Client: Which surface of the target does this nanobody cover?

Consultant: A mostly helical patch, mixing charged and hydrophobic side chains, on a putative tail fiber protein from the bacterial prophage PSPPH06. Every structure and binding outcome here is computed, and none is measured.

Client: Here is the target: MTMYFLPSTGGFRESTIHTIPSDAVEITSEEHRALLDAQSQGCSIQPGPDGRPVAVEPPAPSSEQLAASIRAERDRRLAAVVWLRDRHRDELELGLATTLDIVRYSALMTYIQALRDLPEQAGFPWTGPEDAACPWPGEPA

And the starting nanobody: QVQLVESGGGLVQPGRSLRLSCAASGYTSSGYFAAWYRQAPGKQRELVASISSLGNSQYADSVKGRFTISRDNGKNTVYLQMNSLKPEDTAVYYCNVDDDDYWGQGTQVTVSS

Numbering is sequential along each chain, with no antibody scheme. How would Y32N with Q58R change the interaction? Binder Tyr32 lies against target Arg89 and Glu93 and hydrogen-bonds to Asp90. Binder Gln58 hydrogen-bonds to target His88 and Thr98 and touches Ile102.

Consultant: The pair is predicted to weaken it, leaving no reliable pose. Asparagine may be too short, or arginine too long, to keep those bonds.

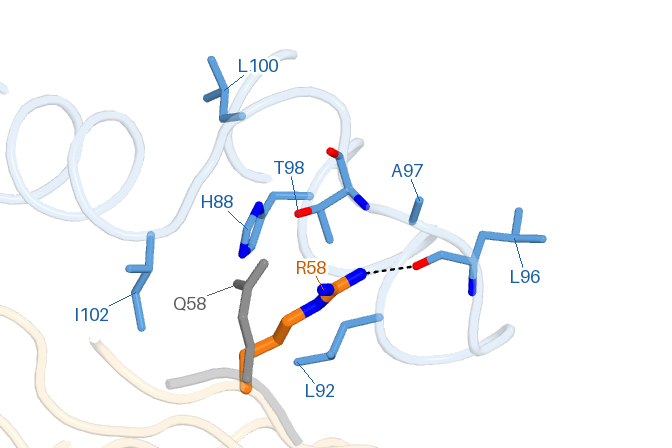
Q58R near target His88, Thr98 and Ile102, with the old side chain gray, the new one orange and the target blue. Throughout, dashed lines are the polar contacts of just the one model drawn; the text follows the consensus of the predictions, so the two can differ.

Client: What happens to binding in the F33P and S57G variant? Phe33 in CDR1 sits against target His88, Arg89, Leu92 and Tyr105, while Ser57 in CDR2 grazes Leu92.

Consultant: It likely falls sharply, with no dependable placement. Losing the aromatic ring could explain that, though both edits also alter backbone flexibility.

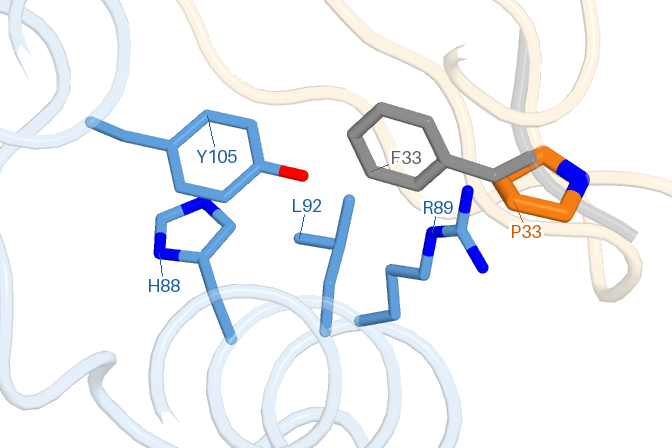
F33P overlaid on the baseline pose, beside target His88, Arg89, Leu92 and Tyr105.

Client: What does D101W do to affinity? Asp101 in CDR3 rests on target Arg116.

Consultant: Predicted affinity holds steady, so the baseline stays. Tryptophan also rests on Arg116. Binder Gln58 gains contact with target Leu92, while binder Asp99 loses its salt bridge to Arg89, perhaps offsetting any benefit.

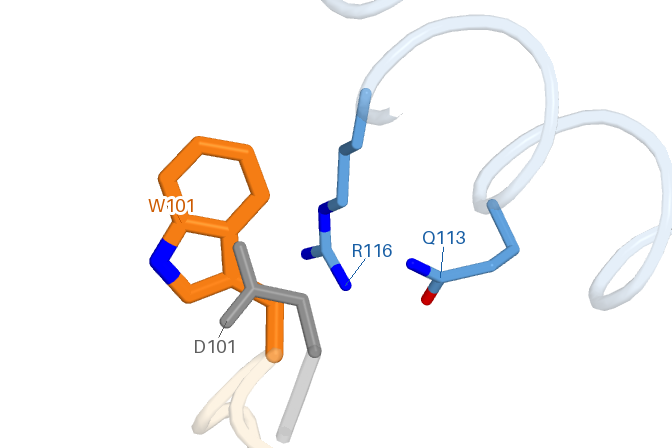
D101W beside target Gln113 and Arg116.

Client: How would D99M change the interaction? Asp99 in CDR3 salt-bridges target Arg89, touches Arg85 and Met109, and hydrogen-bonds to Tyr105 and, through backbone, Arg116.

Consultant: It is expected to weaken it, and the pose becomes uncertain. Methionine probably lacks the charge that suits this arginine-rich spot.

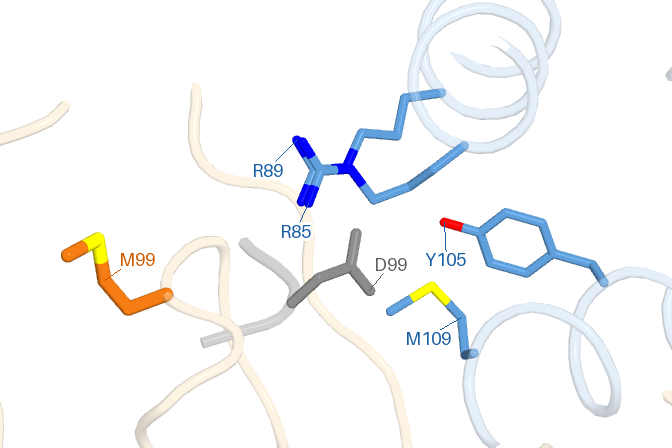
D99M overlaid on the baseline pose, among target Arg85, Arg89, Tyr105 and Met109.

Client: What happens with S52A and Y59M, both in CDR2? Ser52 touches target Leu92 and hydrogen-bonds to Glu93, while Tyr59 brushes Ile102.

Consultant: Binding likely goes up, and this variant becomes the baseline. Ala52 touches both target residues without the hydrogen bond, and Met59 still only brushes Ile102. Binder Gln58 gains target Leu92, while Tyr32 loses Arg89 and Phe33 loses Tyr105. A methyl group may suit Leu92 better than a hydroxyl, but either edit could be responsible.

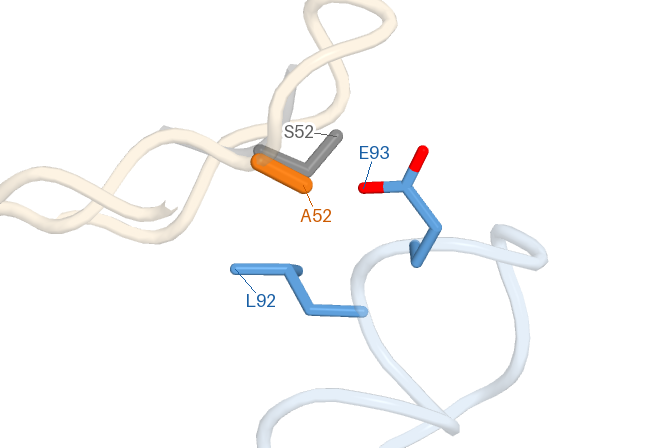
S52A beside target Leu92 and Glu93.

Client: What does D101W do on this baseline? Here binder Asp101 salt-bridges target Arg116 and hydrogen-bonds to Gln113, close to the like-charged Asp117.

Consultant: It lowers predicted affinity. Tryptophan keeps only the packing against Arg116. Binder Asp100 picks up salt bridges to target Arg89 and Arg116, but binder Asp99 loses its own to Arg89. The edit probably costs more now because Asp101 has more bonds to give up.

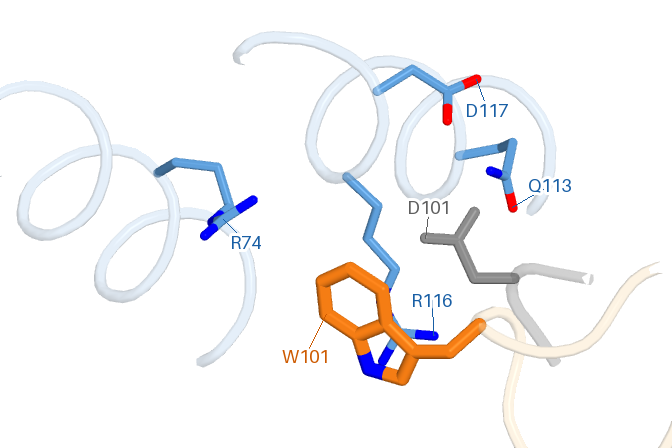
D101W near target Gln113, Arg116 and Asp117.

Client: How would D99Q change things? Binder Asp99 still pairs with target Arg89 and bonds to Tyr105.

Consultant: It would weaken the modelled interaction. Gln99 only skims Arg89, suggesting that a longer, neutral amide cannot replace the carboxylate.

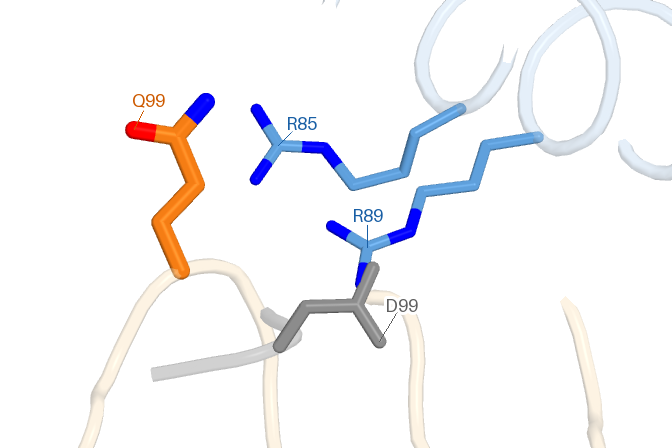
D99Q near target Arg85 and Arg89, with the baseline binder overlaid on the variant's pose.

Client: What happens with D98S and D100Y in CDR3? Asp98 has a backbone hydrogen bond with target Arg89, and Asp100 hardly reaches Arg116.

Consultant: Binding likely drops steeply, and no credible pose emerges. Removing two negative charges near the target's arginines may hurt, as may the bulky tyrosine.

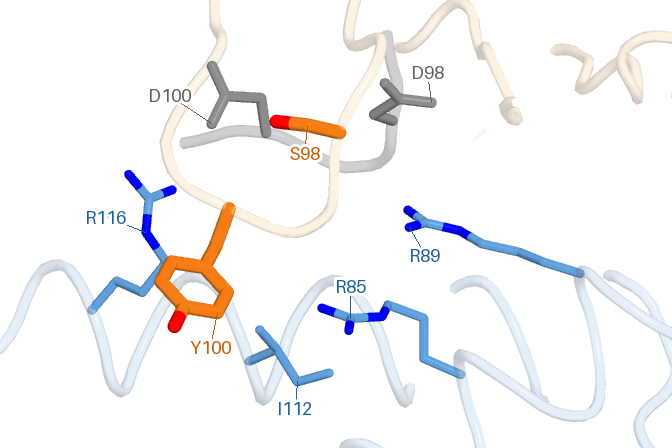
D98S and D100Y near target Arg85, Arg89 and Arg116.

Client: What does D99L do, replacing the aspartate that meets target Arg85, Arg89, Tyr105 and Met109?

Consultant: It greatly lowers predicted affinity and leaves the placement unresolved. Methionine, glutamine and leucine all lose ground here, which points to a need for the short acidic side chain.

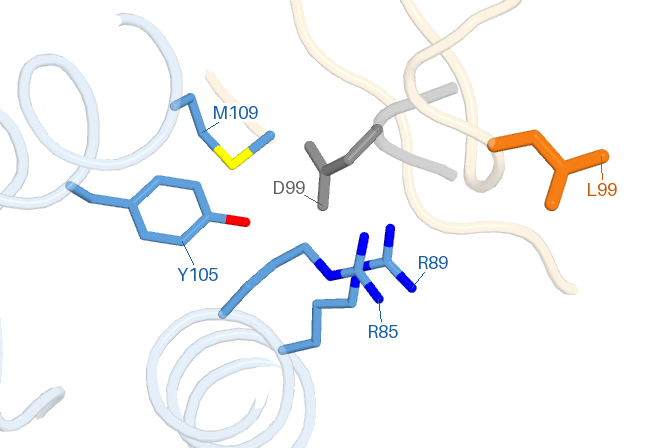
D99L overlaid on the baseline pose, among target Arg85, Arg89, Tyr105 and Met109.

Client: How would I51Y with D101S change the interaction? Ile51 in CDR2 has no consistent target contact, while binder Asp101 bonds to target Gln113 and Arg116.

Consultant: They are predicted to weaken it severely, with no trustworthy pose. Serine cannot make the salt bridge, and tyrosine might disturb the nanobody's own packing. Their effects cannot be separated.

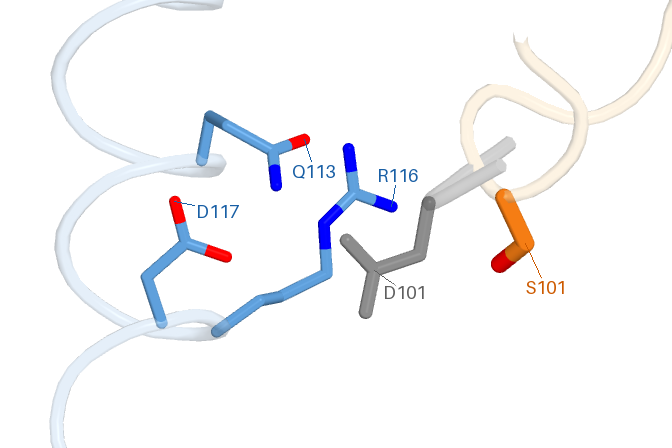
D101S overlaid on the baseline pose, near target Gln113, Arg116 and Asp117.

Client: What happens with Q58F and D98E? Binder Gln58 bonds to target His88 and Thr98 and touches Leu92 and Ile102. Binder Asp98 has its backbone bond with target Arg89.

Consultant: Binding likely goes far down, with no settled pose. Phenylalanine cannot make glutamine's hydrogen bonds, though the longer acid at 98 could also contribute.

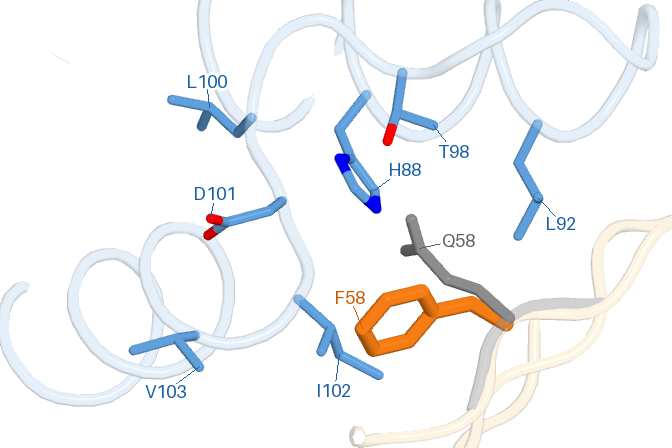
Q58F overlaid on the baseline pose, near target His88, Leu92, Thr98 and Ile102.

Client: What does S57N do? Binder Ser57 only grazes target Leu92.

Consultant: Nothing meaningful to predicted affinity, so the baseline stands. Asparagine grazes Leu92 too, suggesting a peripheral position.

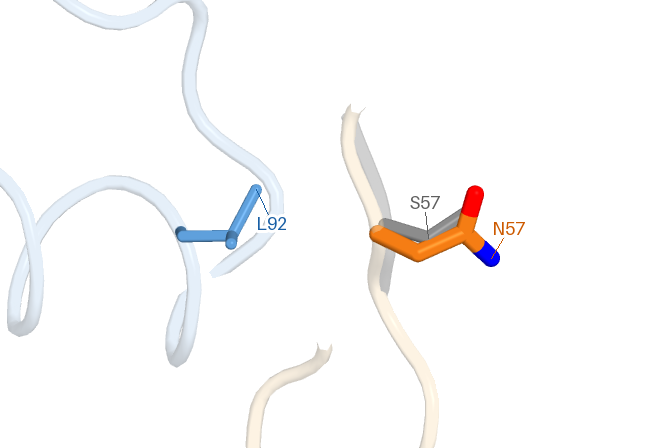
S57N beside target Leu92.

Client: How would S57T with Q58L change the interaction? That replaces the same serine and the glutamine bonded to target His88 and Thr98.

Consultant: It would weaken it greatly in the prediction, leaving no convincing pose. Every variant lacking Gln58 fares worse, so its hydrogen bonds probably matter, although each carries a second edit.

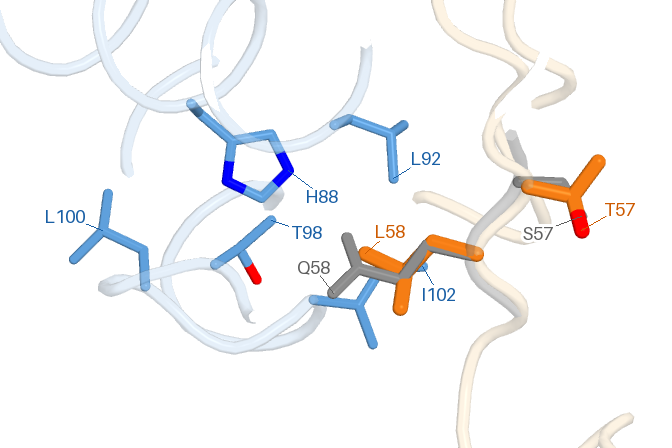
S57T and Q58L overlaid on the baseline pose, near target His88, Leu92, Thr98 and Ile102.

Client: What happens in the A52H variant? Binder Ala52 nestles against target Leu92 and Glu93.

Consultant: Binding likely plunges, and the pose is uncertain. Serine and alanine both fit, so the ring is probably too large.

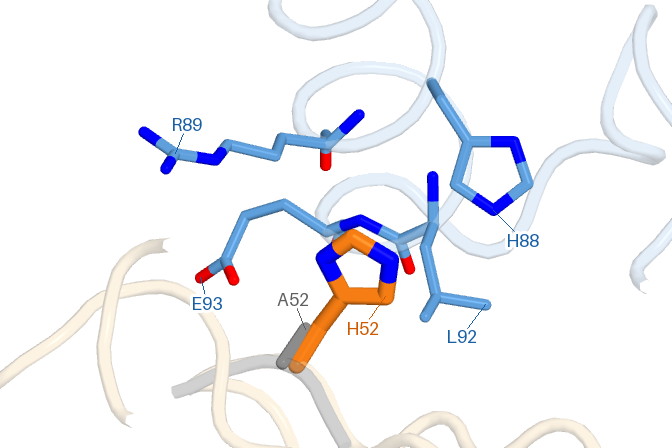
A52H overlaid on the baseline pose, near target His88, Arg89, Leu92 and Glu93.

Client: What do S53W and D98N do? Ser53 in CDR2 has side-chain and backbone hydrogen bonds with target Glu93, and binder Asp98 has its backbone bond with Arg89.

Consultant: They raise predicted affinity, and both join the baseline. Trp53 and Asn98 keep the backbone bonds, while the side-chain bond to Glu93 disappears. These contacts don't explain the gain, and neither edit can be credited alone.

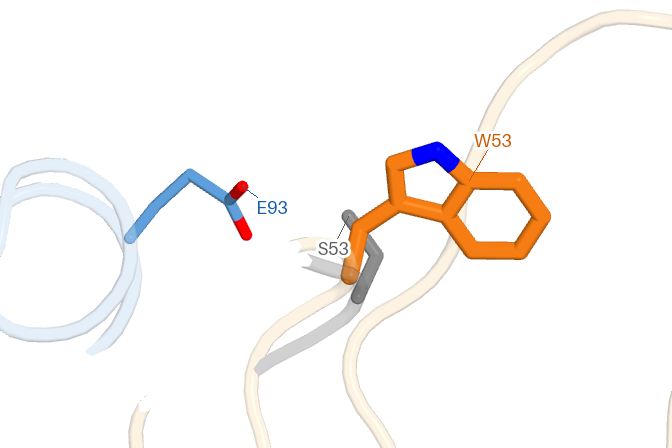
S53W beside target Glu93.

Client: How would S50P change the interaction? Binder Ser50, at the start of CDR2, scarcely reaches target Leu92.

Consultant: It is predicted to strengthen it, and becomes the baseline. Pro50 settles against target Leu92 and Ile102, so its nonpolar ring probably fills space between these hydrophobic side chains.

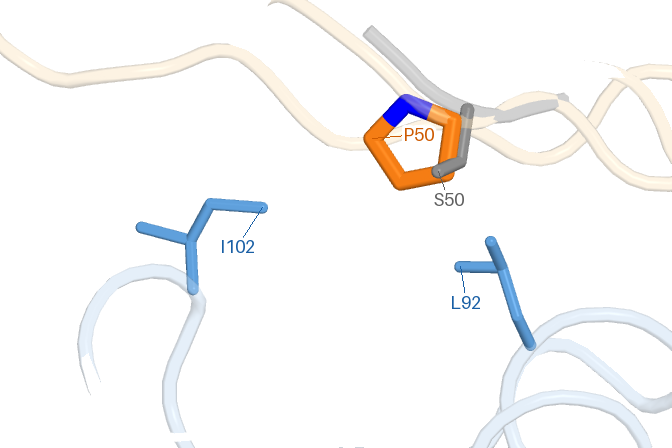
S50P beside target Leu92 and Ile102.

Client: Which design is best overall?

Consultant: The one carrying S50P, S52A, S53W, Y59M and D98N. It is predicted to bind far better than the start, with moderate confidence in the interface. Its sequence is: QVQLVESGGGLVQPGRSLRLSCAASGYTSSGYFAAWYRQAPGKQRELVAPIAWLGNSQMADSVKGRFTISRDNGKNTVYLQMNSLKPEDTAVYYCNVNDDDYWGQGTQVTVSS

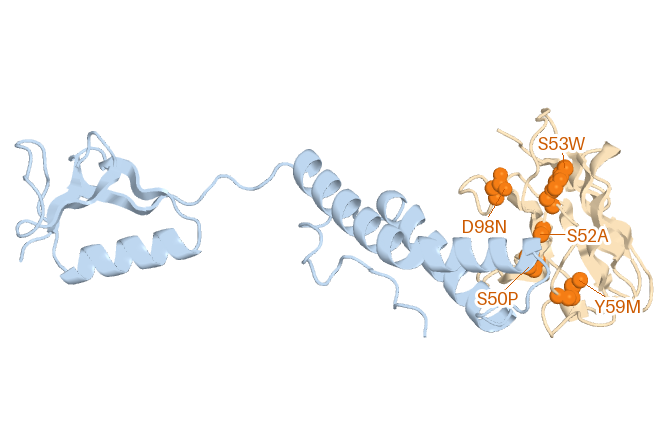
The final complex, with the target pale blue, the binder pale orange and the changed side chains as orange spheres.

Client: So what does this target want from a binder?

Consultant: The predictions favor nonpolar cover over target Leu92 and Ile102, supplied by binder Phe33, Leu47, Pro50 and Ala52, with a small side chain at 52. Beside that, they favor Gln58 bonding to target His88 and Thr98, and CDR2 backbone bonds to Glu93.

Toward the target's arginines, they favor binder Asp99 for Arg89 and binder Asp101 for Arg116, with binder Trp103 meeting target Gln113. Position 98 accepts a neutral asparagine, which also bonds to Arg89 in the final design.

They disfavor neutral replacements at 99, bulk at 52, and tryptophan at 101 once the aspartate there forms its salt bridge. Replacing Gln58 or putting proline at 33 also looks risky, though that evidence comes only from paired edits.